Designing an antibody Fv against the putative toxin Y4kP

A tryptophan sits on a strand of the bacterial putative toxin Y4kP, just ahead of a helix that mixes leucines with charged residues. This strand and helix, with part of a second helix, form the target site.

Target sequence: MSRKRIRWTLRALRRLDEIGAYIEKDDPDAAARVVARIGTAVDALAEYPASGRPGRIKSTRELVLADIPYIIPYRISRDVEILTVMHAHQQWPQVL

Starting design: VH: QVQLVQSGAEVKKPGASVKVSCKAFGYTFTYDLMHWVRQAPGQGLEWVGWIYFPLGSTNYAQKFQGRVTMTRDTSISTAYMELSRLRSDDTAVYYCARFTLSLDSLDIWGQGTMVTVSS VL: DIQMTQSPSSVSASVGDRVTIACRASESIGDGLNWYQQRPGKAPQLLIYAVSSLQSGVPSRFSGSGSGTDFTLTINSLQPEDFATYYCQQTYDEDSTFGGGTKLEIK

A model of the two together, with the target as the first chain:
């Protein structure tokens, strides 16, 4: 079985930047670990693209991280497209 | 003061590979992209791709897909672009440029690396 | 891929002139449009980001405008140091693209 390519949207990368910068103010090592943890979770979608739950937004799926409070909405097409990164208690957007 | 310093000029034969480095000076670890942009002699700018420095995730222009590999070494603040199966129309100056997600723009550019492909 | 078309490809003008350079996107790019200046033998430099925001240190004689698919760079009161090639760039898509460039020659 061929792996799917992971494609990060700029919106998702901006969210990673915001998350990393926010944590880094107090704990740079923790910021690096959280960003890396999100990256590792996303990389697993290359082999198992359907492992996330059906998303709240039509035609999307959500990778829910149990160990840190983040949810990663994504879409499956030729590639796995990473749409954004959400904090678990964040207000959900109408459109991704 | 932020600078991007690139490796020196390269002369290659068709079919070879080239690896260009881009070292960042004067800034701490950030959550930026590094873009690679090339310019053939007398021609315009052509986007090659980007690498997301923290994760090493990449995105390549379709015409370079399968021939370009971008990597980085965060411990020495250096990005790399390797282009394989070179041909004469790959002759160009190759630039690295920092893309800041706050401005969505290429605000700091390296000096460029001339890659000449000739038989 | 989003194609960016610049016009004109070159222009000659005198010191003190107003020059406009157009950039057209093949589809709407929102505000994801940047302008760069490249002097001969040098790397490009950022002039304007997000259509109209001047980069730090850029003279106020430079301005950008436009929306959707049609954008312009304007240089008011052209100076000798402004002879260069100017490029637009879209960053709306993850697959960024540049316009073909406009070479500005000063008489």
């Amino acid at each position: 079985m061929s792996r799917k390519r992971i494609r990060w949207t700029l919106r998702a990368l901006r969210r990673l930047d915001e998350i990393g910068a926010y944590i880094e103010k107090d704990d740079p090592d923790a910021a690096a670990r959280v960003v890396a943890r999100i990256g590792t979770a996303v990389d697993a979608l290359a082999e198992y693209p359907a492992s996330g739950r059906p998303g709240r937004i039509k035609s999307t799926r959500e990778l829910v991280l149990a160990d840190i409070p983040y949810i990663i909405p994504y879409r499956i097409s030729r590639d796995v497209e990473i749409l954004t990164v959400m904090h678990a208690h964040q207000q959900w957007p109408q459109v991704l | 003061q932020v600078q991007l310093v690139q490796s020196g000029a390269e002369v290659k034969k068709p079919g070879a590979s080239v690896k260009v480095s881009c070292k960042a000076f004067g800034y701490t670890f950030t959550y930026d992209l590094m873009h690679w942009v090339r310019q053939a002699p007398g021609q315009g700018l052509e986007w090659v791709g980007w690498i997301y420095f923290p994760l090493g995730s990449t995105n390549y222009a379709q015409k370079f897909q399968g021939r370009v590999t971008m990597t980085r070494d965060t411990s020495i603040s250096t990005a790399y672009m390797e282009l394989s199966r070179l041909r004469s129309d790959d002759t160009a100056v190759y630039y690295c440029a920092r893309f800041t997600l706050s401005l969505d723009s290429l605000d700091i550019w390296g000096q460029g690396t001339m890659v000449t492909v000739s038989s | 891929d989003i194609q960016m078309t610049q016009s004109p490809s070159s222009v000659s003008a005198s010191v003190g002139d107003r020059v406009t350079i157009a950039c057209r996107a093949s589809e709407s790019i929102g505000d994801g449009l940047n302008w760069y200046q490249q002097r001969p033998g040098k790397a490009p430099q950022l002039l304007i980001y997000a259509v109209s925001s001047l980069q730090s240190g850029v003279p106020s004689r430079f301005s950008g405008s436009g929306s959707g698919t049609d954008f312009t760079l304007t240089i008011n009161s052209l100076q000798p140091e402004d002879f260069a090639t100017y490029y637009c760039q879209q960053t709306y898509d993850e697959d960024s693209t540049f316009g073909g460039g406009t070479k500005l020659e000063i008489k």

Every structure and outcome here is computed, and none is measured. HC and LC mark the antibody's heavy and light chains, and residues with neither label belong to the target. Numbering runs sequentially along each chain, not by an antibody scheme.

1. The first trial swaps LC glutamate 94 to histidine in CDR-L3. The glutamate forms a salt bridge with Arg7, lies against Thr9 and Leu10, and hydrogen-bonds to the Leu10 backbone. With histidine in place, predicted binding falls. The new ring touches and hydrogen-bonds to Arg7 alone, so it seems to surrender the charge pair without gaining broader contact.

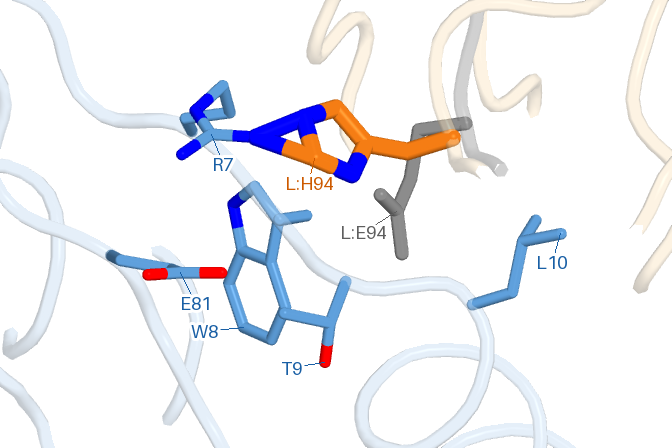
LC glutamate 94 (gray) to histidine (orange), with target Arg7, Thr9 and Leu10 in blue. Each close-up shows one of several predicted models, with close polar atoms joined by dashes; the text follows the consensus of the predictions, so the two can differ.

2. This trial swaps HC aspartate 104 to leucine in CDR-H3 and LC glutamate 94 to aspartate. The old residues pair with Arg14 and Arg7, respectively. The variant is expected to bind more tightly than the running best, and both swaps carry forward. HC Leu104 rests against Arg14, while LC Asp94 keeps the Arg7 bridge and Leu10 hydrogen bond, despite lying near the like charge of Glu81. HC Trp50 gains contact with Trp8 and Leu10. Closer packing may explain the gain, but neither swap is isolated.

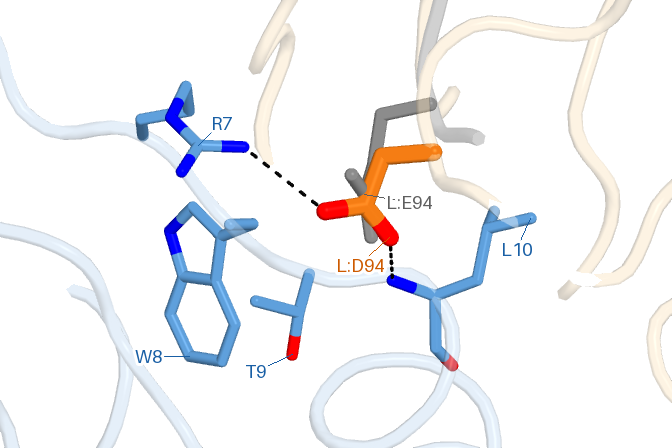
LC glutamate 94 to aspartate, with target Arg7, Thr9 and Leu10.

3. HC tyrosine 52 to tryptophan enlarges a CDR-H2 ring that lies on Leu13 and Leu16. The swap probably impairs binding, as modelled, and is dropped. Tryptophan touches the same leucines, so the contacts do not explain the loss.

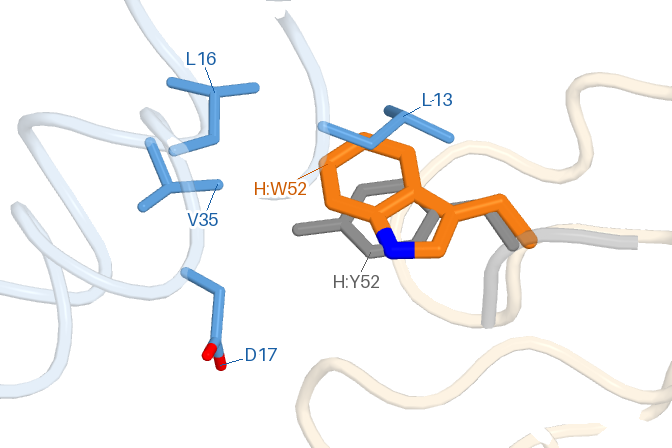
HC tyrosine 52 to tryptophan, with target Leu13 and Leu16.

4. HC leucine 33 to tyrosine, in CDR-H1, accompanies HC tyrosine 52 to phenylalanine. The old leucine touches Leu10, and the old tyrosine Leu13 and Leu16. The predicted outcome is a greatly destabilized complex, and both swaps are dropped. No reliable binding arrangement emerges. Crowding at HC position 33 or the missing hydroxyl at HC position 52 could be responsible.

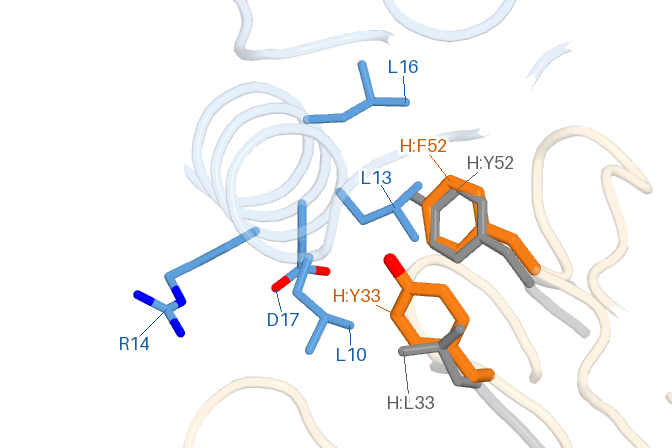
HC tyrosine 52 to phenylalanine and HC leucine 33 to tyrosine, with target Leu10, Leu13 and Leu16.

5. HC tyrosine 31 to arginine replaces a CDR-H1 ring that leans on Asp17. The variant's predicted grip tightens, and it becomes the running best. Arginine keeps that contact and adds a salt bridge to Asp17. Complementary charge apparently outweighs contacts lost elsewhere with Trp8 and Leu16.

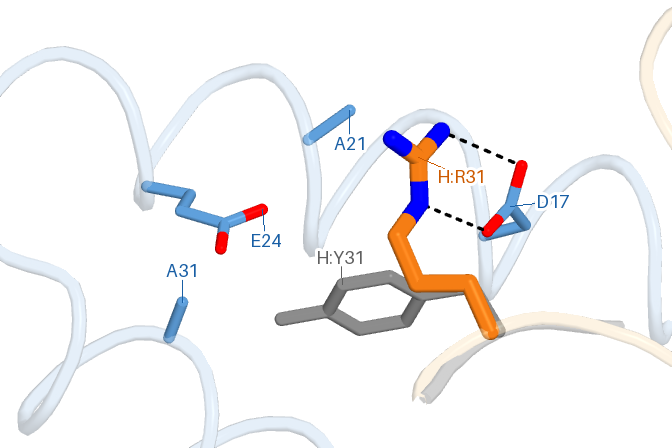
HC tyrosine 31 to arginine, with target Asp17, Ala21 and Glu24.

6. HC leucine 33 to proline alters a residue that now rests on Leu13. With proline in place, computed binding falls, so leucine stays. Proline hardly reaches Leu13, and the backbones of HC Leu101 and HC Ser102 lose their hydrogen bonds to Arg14. Its short, rigid ring probably fits this hydrophobic surface less well.

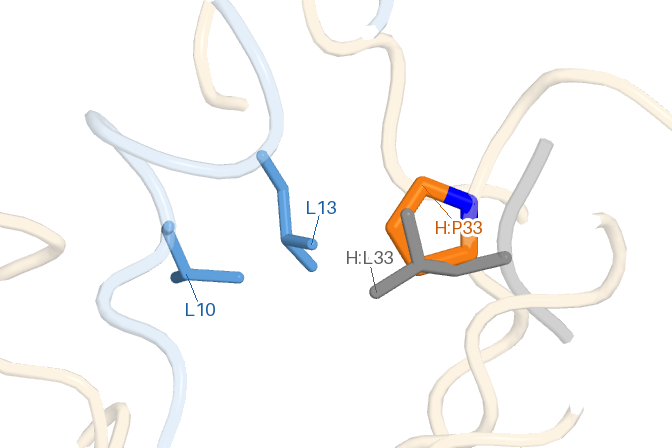
HC leucine 33 to proline, with target Leu10 and Leu13.

7. This trial swaps HC glycine 56 to aspartate in CDR-H2 and LC aspartate 94 to leucine. The glycine has no lasting target contact, while LC Asp94 pairs with Arg7 and touches Thr9. The variant is expected to bind about as well as the running best, which stands. HC Asp56 finds no partner, but LC Leu94 spreads across Arg7, Thr9 and Glu81. Broader packing may offset the lost salt bridge.

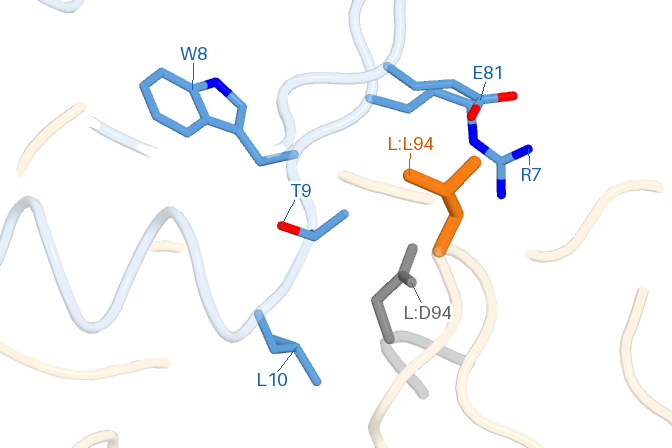
LC aspartate 94 to leucine, with target Arg7, Thr9 and Glu81.

8. LC threonine 91 to valine removes the hydroxyl from a CDR-L3 residue that only grazes Leu10. The swap probably makes no difference to modelled binding and is not kept. Valine is just as peripheral, which may explain the result, although HC Phe99 loses its contact with Leu10.

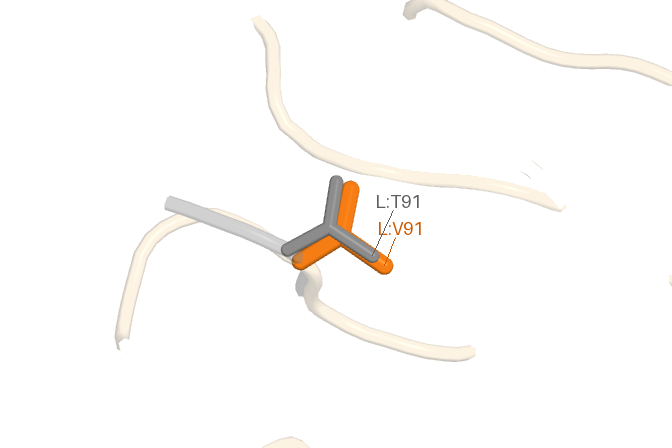
LC threonine 91 to valine, with no target residue near enough to draw.

9. HC leucine 101 to glutamate changes a CDR-H3 residue that lies across Leu13, Arg14 and Asp17 and hydrogen-bonds to Arg14 through its backbone. The computed outcome is a severely destabilized complex, so leucine stays. The antibody cannot be placed on the target with confidence. A plausible cause is the cost of burying a carboxylate beside nonpolar Leu13 and acidic Asp17.

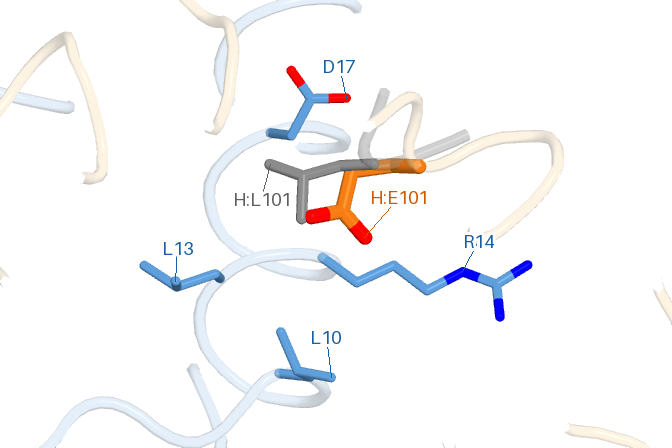
HC leucine 101 to glutamate, with target Leu13, Arg14 and Asp17.

10. HC tryptophan 50 to isoleucine and HC tyrosine 52 to lysine replace two CDR-H2 rings. Both touch Leu13, and the tryptophan also covers Leu10. The predicted grip loosens sharply, and neither swap is kept. HC Ile50 makes no stable contact, though HC Lys52 still reaches Leu13. The antibody shifts, and LC Asp94 loses its bridge to Arg7. The rings likely help seat the helix, but their separate contributions are unresolved.

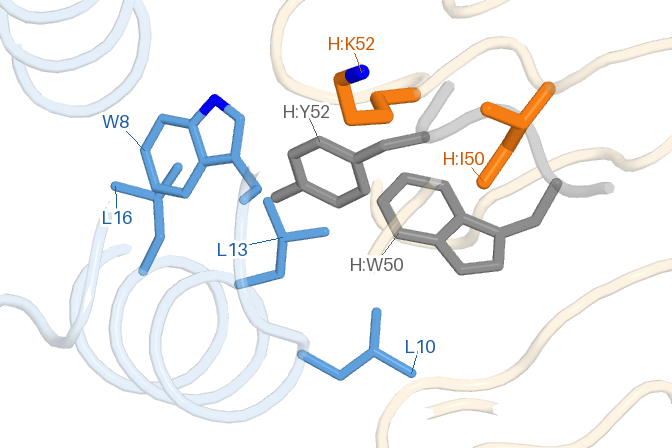
HC tyrosine 52 to lysine and HC tryptophan 50 to isoleucine, with target Trp8, Leu10, Leu13 and Leu16.

11. LC tyrosine 92 to histidine changes a CDR-L3 residue with no persistent target contact. With histidine in place, predicted binding stays level, and tyrosine is retained. Histidine also stays clear of the target, so there is probably little to gain or lose.

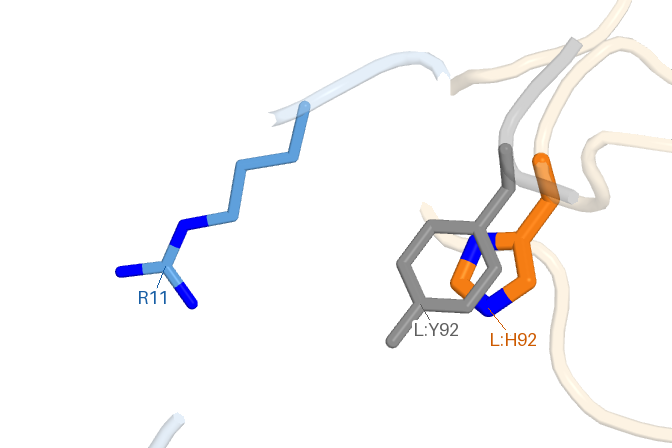
LC tyrosine 92 to histidine, with target Arg11.

12. LC threonine 91 to serine trims the side chain at the fringe of Leu10. The variant is expected to bind about as well as the running best, which stands. Serine likewise just brushes Leu10. Elsewhere HC Leu55 gains contact with Val35 and HC Trp50 loses contact with Leu10, changes that may cancel.

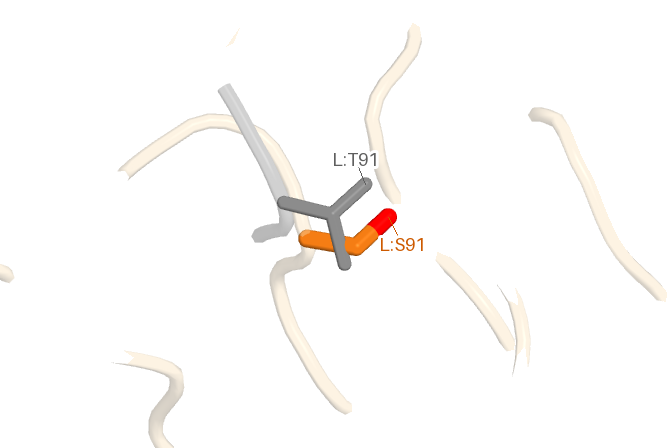
LC threonine 91 to serine, with no target residue near enough to draw.

13. HC arginine 31 to tyrosine comes with LC threonine 91 to histidine. The arginine pairs with Asp17, and the threonine skims Leu10. Together the swaps are predicted to impair binding, and both are dropped. HC Tyr31 touches and hydrogen-bonds to Glu24 instead of Asp17, while LC His91 remains marginal. The lost salt bridge is the likelier cause, in line with trial 5, though the histidine may contribute.

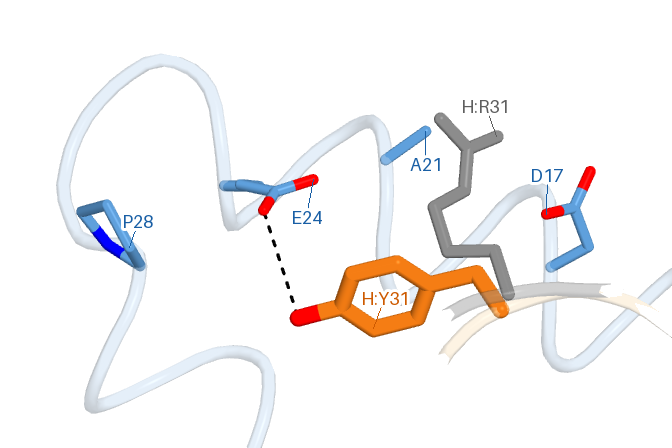
HC arginine 31 to tyrosine, with target Asp17, Ala21 and Glu24.

14. This trial swaps LC glycine 32 to glutamate in CDR-L1 and LC aspartate 94 to phenylalanine. The glycine has no regular partner, while the aspartate pairs with Arg7 and touches Thr9. The predicted outcome is a more stable complex, and both swaps carry forward. LC Glu32 forms a salt bridge with Arg11, and LC Phe94 covers Arg7, Trp8, Thr9 and Glu81. The new charge pair, the broad aromatic contact or both may supply the gain.

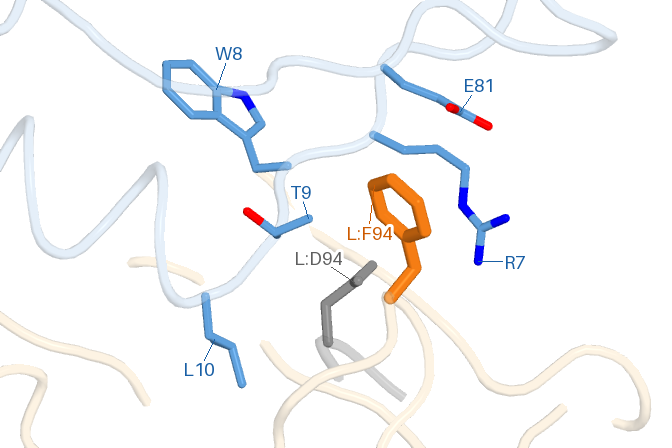
LC aspartate 94 to phenylalanine, with target Arg7, Trp8, Thr9 and Glu81.

15. HC leucine 55 to aspartate, in CDR-H2, accompanies HC leucine 101 to histidine. The first leucine touches Val35 and Gly39 on the second helix, and the other spans Leu13, Arg14 and Asp17. The modelled grip loosens greatly, so both leucines stay. HC Asp55 loses hold of the target, whereas HC His101 keeps the same neighbors. Placing polar groups against nonpolar surfaces is probably costly, but the loss cannot be assigned to one swap.

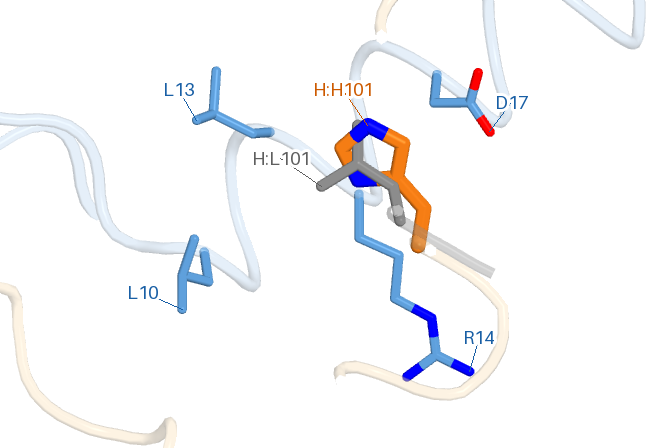
HC leucine 101 to histidine, with target Leu13, Arg14 and Asp17.

The best design overall comes from trial 14 and is predicted to bind far better than the start. It carries HC Arg31, HC Leu104, LC Glu32 and LC Phe94.

Final design: VH: QVQLVQSGAEVKKPGASVKVSCKAFGYTFTRDLMHWVRQAPGQGLEWVGWIYFPLGSTNYAQKFQGRVTMTRDTSISTAYMELSRLRSDDTAVYYCARFTLSLLSLDIWGQGTMVTVSS VL: DIQMTQSPSSVSASVGDRVTIACRASESIGDELNWYQQRPGKAPQLLIYAVSSLQSGVPSRFSGSGSGTDFTLTINSLQPEDFATYYCQQTYDFDSTFGGGTKLEIK

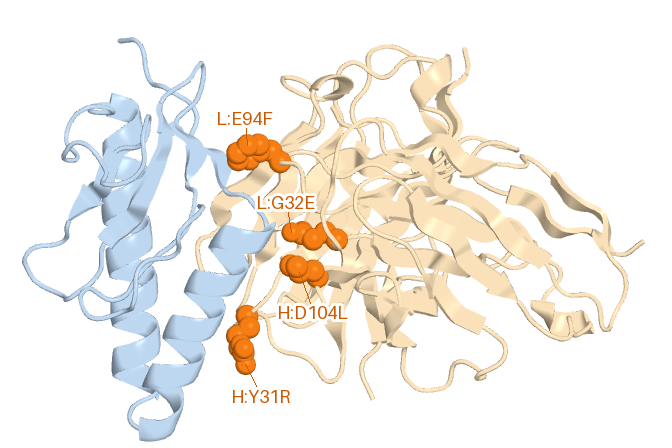
The final complex, with the target pale blue, the antibody pale orange and side chains that differ from the start as orange spheres.

The predictions favor a hydrophobic center over target Leu10, Leu13 and Leu16, built from the rings of HC Trp50, HC Tyr52 and HC Phe99 and the leucines at HC positions 33, 101 and 104. HC Leu55 extends this surface to Val35 and Gly39. Around it they favor complementary charges: HC Arg31 for Asp17, LC Glu32 for Arg11 and LC Asp95 for Arg7. LC position 94 suits either an acid that pairs with Arg7 or a nonpolar side chain that covers the strand. Modest swaps at LC positions 91 and 92 change little.

The predictions disfavor histidine at LC position 94, proline at HC position 33, tryptophan at HC position 52 and glutamate at HC position 101. Paired swaps also caution against removing the CDR-H2 rings, enlarging HC Leu33 or making HC Leu55 and HC Leu101 polar.